Biochemist: The surface in question belongs to a YCII-related domain-containing protein from Actinomycetes. The binder, a nanobody, covers a stretch of it built from helices, strand edges and the loops between them, with greasy patches beside acidic ones. Here is the target: MKYLLLAYTSANTWTEEDVSAEEVQRICDFYAQFEKELTESGEWVGSEGLADPSHTRTVRKVGGAPVATDGPYVEAKETLVSFSIVDVASYDRAVEIAARVVDFTGETIEVRPVMQVDFGGDD
And here is the nanobody we start from, numbered straight along the chain: QVQLVESGGGSVQAGGSLRLSCAASGQTSGIFIVGWFRQAPGKEREGVAALWTSSGSAYYADSVKGRFTVSLDNAKNTVYLQMNSLKPEDTALYYCAALEGHEGYGPPGVTGVYWGQGTQVTVSA

Predicted starting complex, target first:
């Protein structure tokens, strides 16, 4: 069953000057092991990073017509930065995977089941 | 949306040199780190080197420091791993990985990781 993992973070001020070579290696090592395990278990579907929120436009119906405005729909202190999809046996497994990422990054992850669409039964 | 293809692997005698390439295609503008990893038979994958694409700043594992050098050719969207003074223990399948994200957010700023298929390096005694 597929689950959507939505990652949120607070903006911080670090730059590459603030991140040591050791920290970069630690990040690479984490993602190497994480992706290897989930790919080998068949639980990894994919992920996409999102552009900075300044590139966001919101489209709403106003007075019967669609209207586009700059910026996100909801002002928030935490920013949605990425989404991932995992295909796992249970919700508890999806939460376990998310918890591993939260423990490493300190970001917040929302876990939501993807609605299953079945157009033909067996295949 | 980013595809990575490694090349340049092969067989070489101890003390020899090889240069690996990691060619990136697709939407590469969000890639801020490229890393090299290797996996020997029966062992876990380990990080070898990493490069910040904006500055060219590099990190190396202790086992390869002074022997390996990572570099970037922006015009070709290609990262190189120059491997000198090769040892039999460097024998492995070598992978590149690209980290996509918002480098200003620190580790939480990593929004995606892309991997190549790997290229074999064999170093005979």
């Amino acid at each position: 069953m597929k689950y959507l993992l939505l990652a949120y973070t607070s903006a911080n001020t670090w730059t590459e000057e603030d991140v040591s070579a050791e920290e970069v290696q630690r990040i690479c090592d984490f993602y190497a092991q994480f992706e290897k395990e989930l790919t080998e278990s068949g639980e990894w579907v994919g992920s996409e990073g999102l552009a900075d929120p300044s590139h966001t436009r919101t489209v709403r119906k106003v007075g019967g017509a669609p209207v586009a405005t700059d910026g996100p729909y909801v002002e928030a202190k935490e920013t949605l930065v990425s989404f991932s999809i995992v295909d796992v046996a249970s919700y508890d497994r999806a939460v376990e995977i998310a918890a591993r990422v939260v423990d490493f990054t300190g970001e917040t992850i929302e876990v939501r089941p993807v609605m299953q669409v079945d157009f033909g039964g067996d295949d | 949306q980013v595809q990575l293809v490694e090349s340049g692997g092969g067989s070489v005698q101890a003390g020899g040199s090889l240069r690996l390439s990691c060619a990136a295609s697709g939407q590469t503008s969000g890639i801020f780190i490229v890393g090299w990893f290797r996996q020997a038979p029966g062992k876990e994958r380990e990080g070898v080197a990493a490069l910040w694409t904006s500055s060219g700043s590099a990190y190396y594992a202790d086992s390869v420091k002074g022997r390996f050098t990572v570099s970037l050719d922006n015009a070709k969207n290609t990262v190189y791993l120059q491997m000198n003074s090769l040892k039999p223990e460097d024998t492995a399948l070598y992978y590149c990985a690209a980290l996509e994200g918002h480098e200003g957010y620190g580790p939480p700023g990593v929004t995606g990781v892309y991997w190549g298929q790997g290229t074999q390096v064999t170093v005979s005694a």

Structural biologist: One caution applies throughout: the structures and the binding effects are computed estimates, and only experiments could confirm them. In the starting model, CDR3 does most of the work. L99, P107 and V110 lie along the target's helix residues I27, C28 and Y31, while H102 and Y105 reach the loops and strands around L50, N12 and V81. CDR1 and CDR2 cover V24, V19 and E16.

Biochemist: The first step is P107L, in CDR3. Should it be avoided?

Structural biologist: Not necessarily; it's predicted to be neutral, so the working design stays as it is. P107 packs on the target's W14 and I27. L107 keeps both and adds F104 and T105, but H102 loses its packing on V81. The gain and the loss may roughly offset each other.

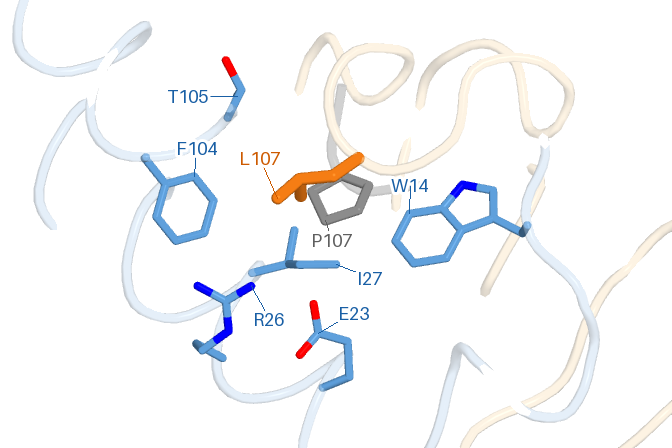
P107L in close-up, with the old side chain in gray, the new one in orange and target residues including W14, I27, F104 and T105 in blue. Only one of the repeated predictions is pictured each time, with dashes for its possible hydrogen bonds; a bond that most other predictions lack is treated as absent in the text.

Biochemist: Next is I33W, in CDR1. Is predicted binding to the target worse or better with it?

Structural biologist: Worse, so I33 stays. The isoleucine packs on the target's V24, a snug contact between two greasy side chains. The model doesn't place the tryptophan reliably, so its new contacts can't be read. Its much greater bulk is a plausible reason for the drop.

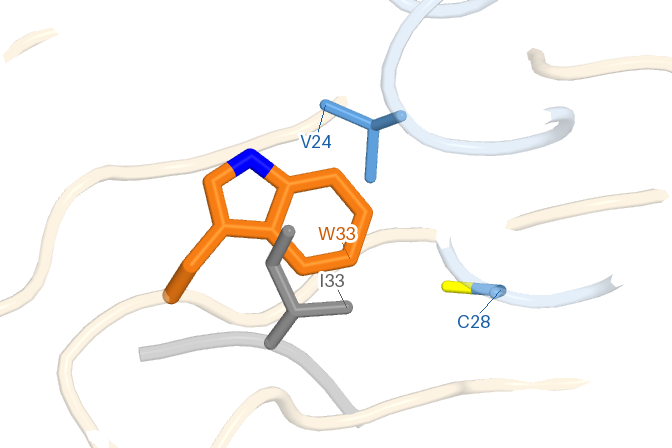
I33W in close-up, beside V24 and C28 of the target.

Biochemist: Now a pair: S55W in CDR2 plus L99S in CDR3. Does that variant retain less predicted affinity for the target than the working design?

Structural biologist: Yes, it is expected to retain less, and neither change is kept. S55 hydrogen-bonds to the target's E16, and L99 packs on I27 and C28. Tryptophan can't easily replace the serine's small hydroxyl, and serine offers little to a greasy patch. Either could account for the loss; the pair doesn't say which, and the variant's own pose is uncertain.

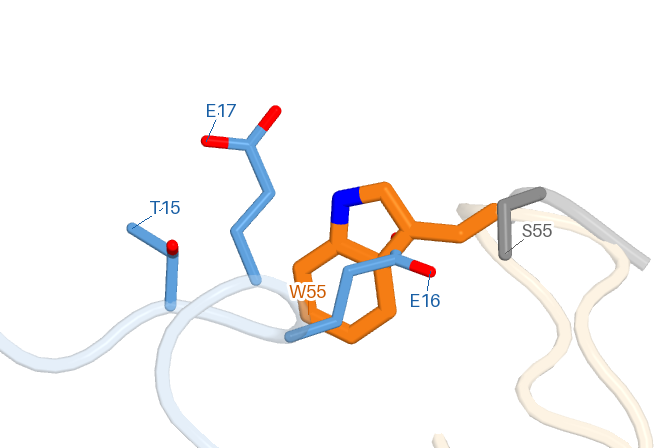
S55W in close-up, the variant laid onto the earlier design's pose, near T15, E16 and E17 of the target.

Biochemist: Then Y105D, in CDR3. If it were adopted, would it be worth keeping for binding purposes?

Structural biologist: No, predicted binding declines with it, and Y105 remains. That tyrosine packs on the target's T9, A11 and V81, and its backbone hydrogen-bonds to N12. Aspartate is smaller, charged and has no ring, so it probably can't fill the same space. No dependable pose shows where it goes instead.

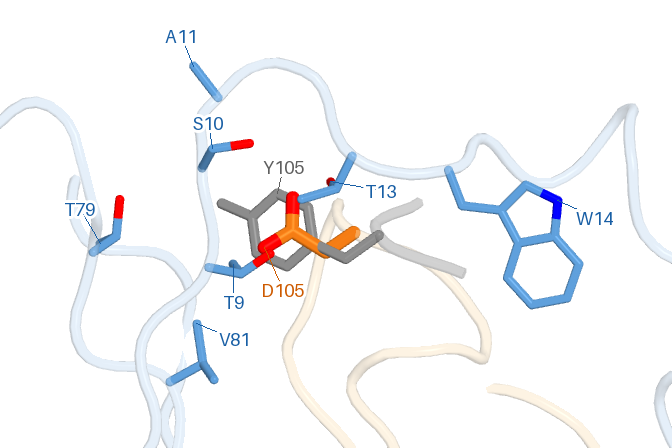
Y105D in close-up, with T9, A11, W14 and V81 among the target residues drawn.

Biochemist: A group of four follows: I33Q in CDR1, Y59E in CDR2, and G106L plus P108T in CDR3. May I ask whether this variant is predicted to bind the target less or more avidly than the working design?

Structural biologist: Less avidly, so all four are dropped. I33 packs on the target's V24, and P108 on T9, T105 and E107. Y59 only grazes A21, and G106 sits lightly against N12 and W14. Glutamine puts a polar group where a greasy one sat, which may contribute, but four changes at once can't be separated.

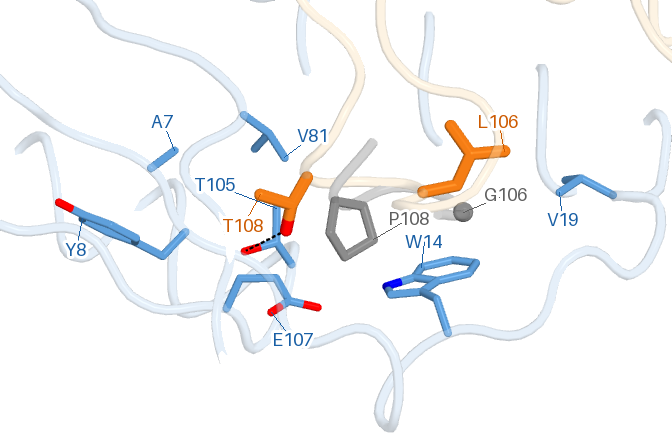
P108T and G106L in close-up, near W14, V81, T105 and E107 of the target.

Biochemist: The next step is also at P108, but alone: P108G. Would you expect it to destabilise the binder–target complex?

Structural biologist: No, the complex is likely stabilised, and G108 enters the working design. This isn't explained by contacts at the site itself: P108 packs on the target's T9, T105 and E107, whereas G108 only brushes them. Elsewhere, I33 gains packing on W14. Glycine is far more flexible than proline, so the loop may settle better, though that is an inference.

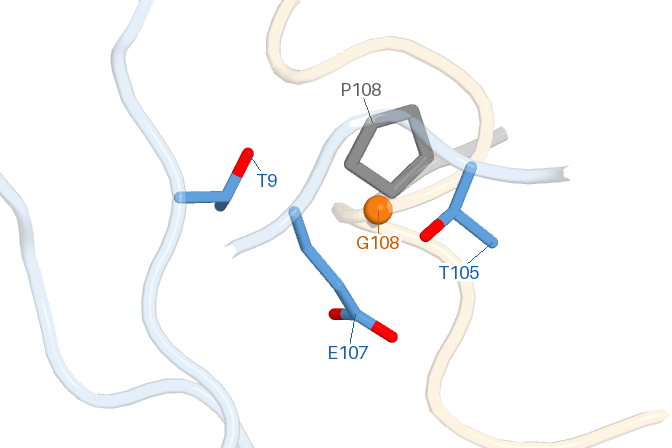
P108G in close-up, beside T9, T105 and E107 of the target.

Biochemist: With G108 in place, four more come together: W52I and Y59L in CDR2, L99Y and T111S in CDR3. Should this set be avoided?

Structural biologist: Yes, predicted binding drops by a large margin, and the working design is unchanged. W52 now packs on the target's W14, T15, E16 and V19. Y59 packs on E16, V19 and S20, and its side chain hydrogen-bonds to the backbone of E16. L99 covers I27 and C28, and T111 covers G49 and V81. Losing two aromatic rings from CDR2 may hurt, but no single change can be blamed.

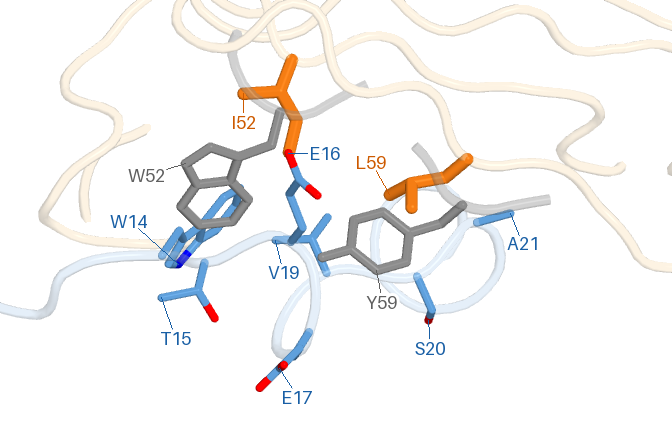
Y59L and W52I in close-up, with W14, E16, V19 and S20 among the target residues drawn.

Biochemist: Another four: F32V in CDR1, W52N in CDR2, and G104L plus V110M in CDR3. Is predicted binding worse or better?

Structural biologist: Much worse, and none is carried forward. F32 and W52 both pack on the target's W14, and V110 packs on Y31. G104 has no side chain to offer; it pairs backbone to backbone with N12 and T13. Trading aromatic rings for smaller groups beside W14 could cost contact, yet the four can't be told apart, and the variant has no trustworthy pose.

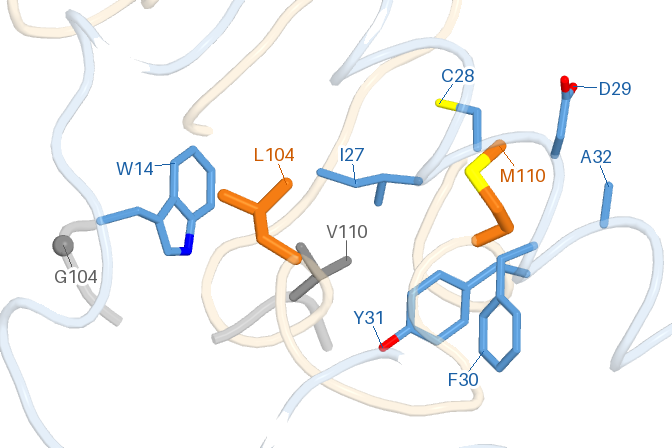
V110M and G104L in close-up, the variant laid onto the earlier design's pose, near W14, I27, C28 and Y31 of the target.

Biochemist: Now I33Q by itself. Does it retain less predicted affinity for the target than the working design?

Structural biologist: Yes, it is expected to retain less, so I33 stays. In the working design, I33 packs on W14, V19 and V24 of the target, all of them greasy. Glutamine is similar in length but polar, and probably pays a price for being buried there. Here the effect belongs to this one change.

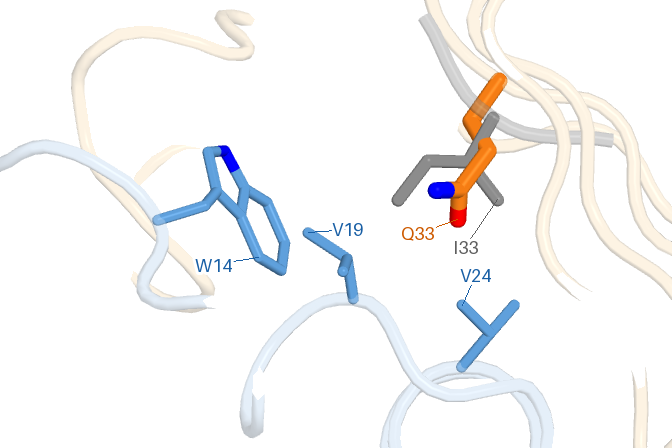
I33Q in close-up, beside W14, V19 and V24 of the target.

Biochemist: On to E103L, in CDR3. If adopted, would it be worth keeping for binding purposes?

Structural biologist: Not especially; predicted binding barely changes, and E103 is retained. The glutamate sits close to the target's E16, two like charges that should repel. Leucine removes that, but it finds no steady contact of its own, and I33 loses its packing on W14. Relief in one place may be cancelled by loss in another.

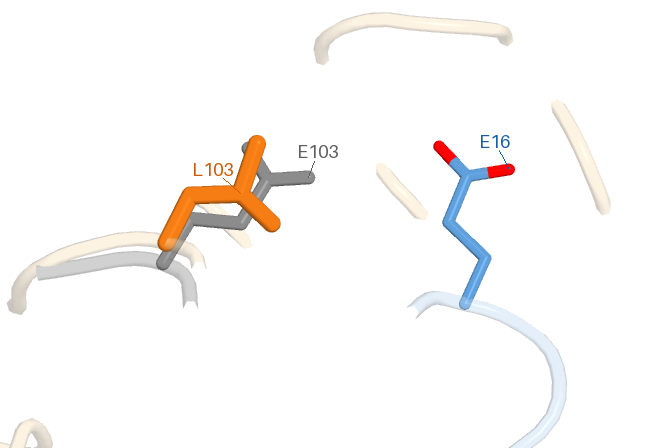
E103L in close-up, beside E16 of the target.

Biochemist: P107L returns, this time with G108 next door. May I ask whether it is predicted to bind the target less or more avidly than the working design?

Structural biologist: More avidly, and L107 is carried forward. P107 packs on the target's W14 and T105; L107 packs on I27, F104 and T105. V110's backbone also gains a hydrogen bond to Y31, and E103 no longer crowds E16, though Y59 gives up S20. The same change is neutral beside P108, so its value seems to depend on the neighbouring residue, perhaps because G108 lets the loop adjust.

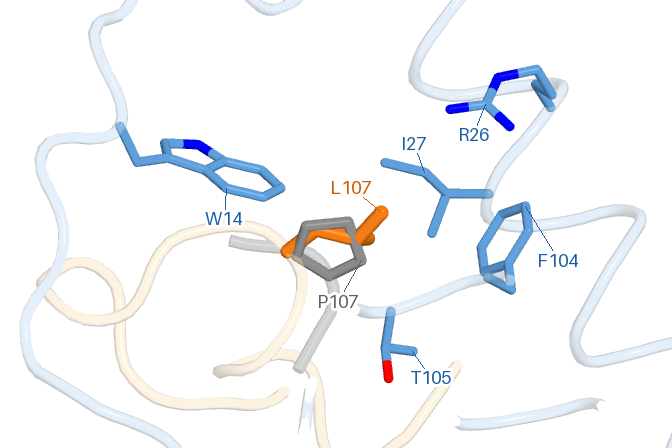
P107L in close-up, with W14, I27, F104 and T105 among the target residues drawn.

Biochemist: The next four are F32W in CDR1, A50Y in CDR2, and L99E plus T111I in CDR3. Would you expect them to destabilise the complex?

Structural biologist: Yes, the complex is likely destabilised, and severely, so the working design stands. F32 packs on the target's W14, A50 on V24, L99 on I27 and C28, and T111 on G49, V81 and S82. L99E places a charge against a greasy patch, and A50Y puts a large ring where a methyl group sat. Both are plausible culprits, but neither is isolated.

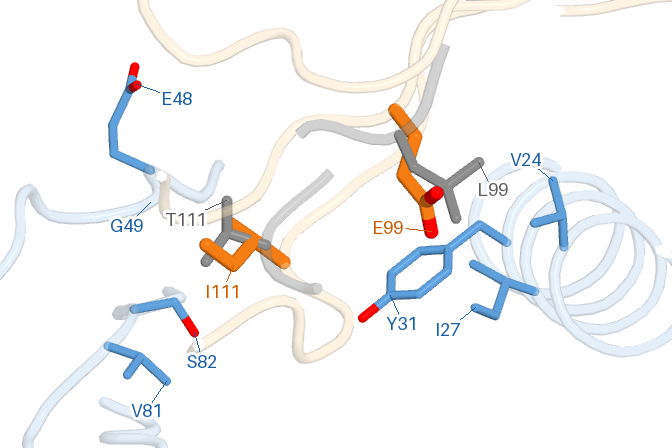
T111I and L99E in close-up, with I27, G49, V81 and S82 among the target residues drawn.

Biochemist: H102V, in CDR3, comes alone. Should it be avoided?

Structural biologist: Yes, predicted binding drops, and H102 stays. The histidine side chain hydrogen-bonds to the backbone of the target's L50 and packs on A51, D52 and V81. Valine can't make that hydrogen bond and keeps only D52. Y105 picks up P53 and V81, and V110 picks up I27, but these gains apparently don't compensate.

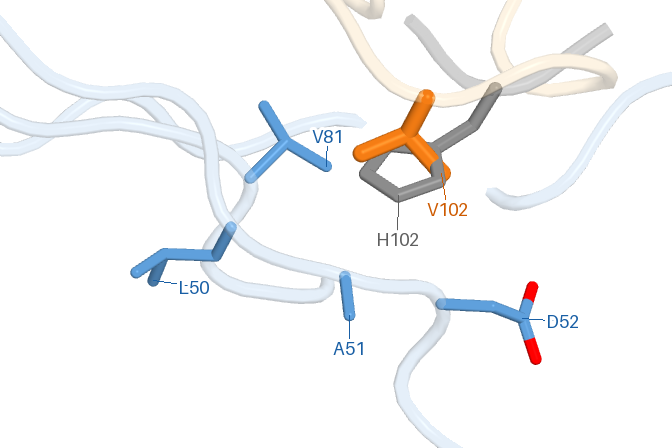
H102V in close-up, beside L50, A51, D52 and V81 of the target.

Biochemist: Four again: W52R and S57K in CDR2, G104N and G112R in CDR3. Is predicted binding worse or better?

Structural biologist: Better, and all four join the working design. W52 packs on the target's W14 and V19, and R52 touches that area only lightly. K57, however, packs on E16, where S57 has no steady contact. R112 hydrogen-bonds to S47 and forms a salt bridge with E48, where G112 offers nothing. N104 rests lightly near A11 and N12. Positive charge facing acidic residues is the likeliest benefit, though credit can't be divided among the four.

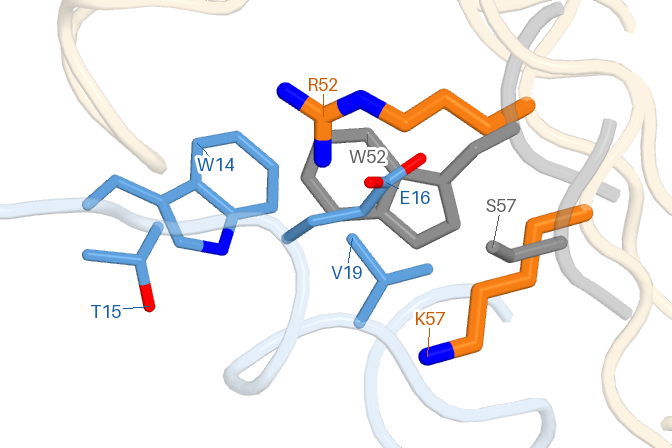
W52R and S57K in close-up, beside W14, T15, E16 and V19 of the target.

Biochemist: Then a CDR2 pair, A50G plus S54R. Does it retain less predicted affinity for the target than the working design?

Structural biologist: No, it is expected to hold more, and both changes are kept. A50 packs on the target's V24, and G50 gives that up. R54 has no steady contact, just like S54 before it. The gains lie nearby: Y59 now packs on A21 and V24, and R52 on V19. Removing the methyl group may make room for Y59, but the pair isn't separated. I33 loses W14, and Y105 loses V81.

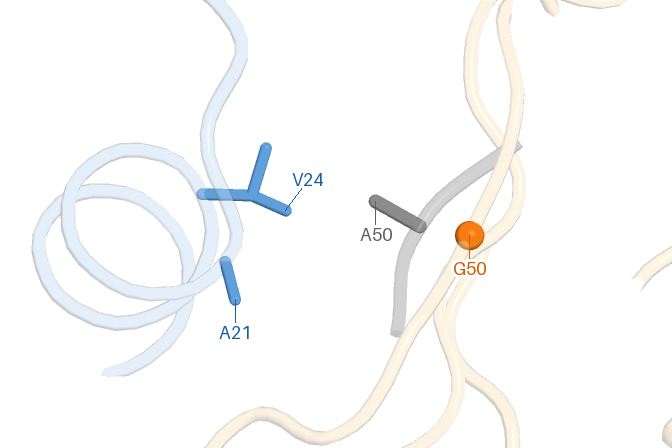
A50G in close-up, beside A21 and V24 of the target.

Biochemist: And L99W, in CDR3. If adopted, would it be worth keeping for binding purposes?

Structural biologist: No, predicted binding declines sharply with it, so L99 stays. The leucine packs on the target's C28, while the tryptophan touches W14, V24, I27 and C28. More contact, then, but I33 loses V24 and V113 loses C28. The larger ring probably displaces its neighbours.

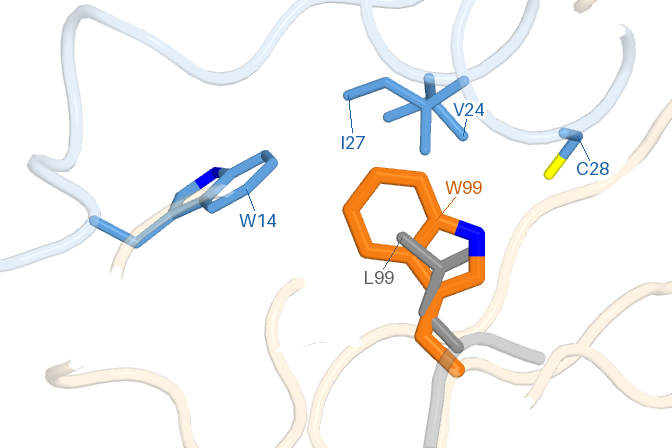
L99W in close-up, beside W14, V24, I27 and C28 of the target.

Biochemist: So where does the working design end up?

Structural biologist: The best design carries A50G, W52R, S54R, S57K, G104N, P107L, P108G and G112R, and is predicted to bind far better than the start. Its sequence is: QVQLVESGGGSVQAGGSLRLSCAASGQTSGIFIVGWFRQAPGKEREGVAGLRTRSGKAYYADSVKGRFTVSLDNAKNTVYLQMNSLKPEDTALYYCAALEGHENYGLGGVTRVYWGQGTQVTVSA

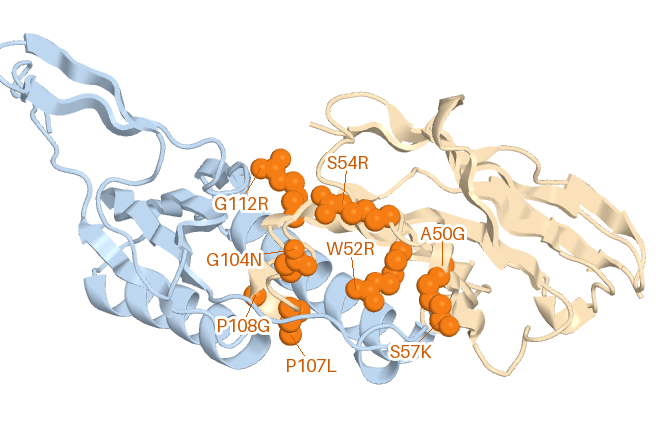
The whole final complex, with the target in pale blue, the binder in pale orange and the side chains that differ from the start as orange spheres.

Biochemist: What does this target want from a binder, then?

Structural biologist: The predictions favor a mid-sized greasy side chain at I33, against V19 and V24: both tryptophan and glutamine lose there when tried alone. L99 looks equally exacting beside C28. Tryptophan alone costs a great deal, and serine, tyrosine and glutamate appear only in losing groups. Y105 should stay aromatic rather than become aspartate, and H102 should keep its hydrogen bond to L50's backbone.

Biochemist: And the rest of CDR3, and the charges?

Structural biologist: Glycine at 108 is favored, with leucine at 107 once that glycine is present. Near E16 and E48, lysine at 57 and arginine at 112 make sense, although they arrive together with other changes, and in the final model R112 bonds to S47 rather than clearly pairing with E48. Glycine at 50 accompanies better packing by Y59, again without isolated proof. What to avoid is bulk crowding the V24 and C28 patch, and polar or charged groups buried in it. F32, V110 and T111 are best left alone, with less certainty, since their replacements are only ever tried in losing groups.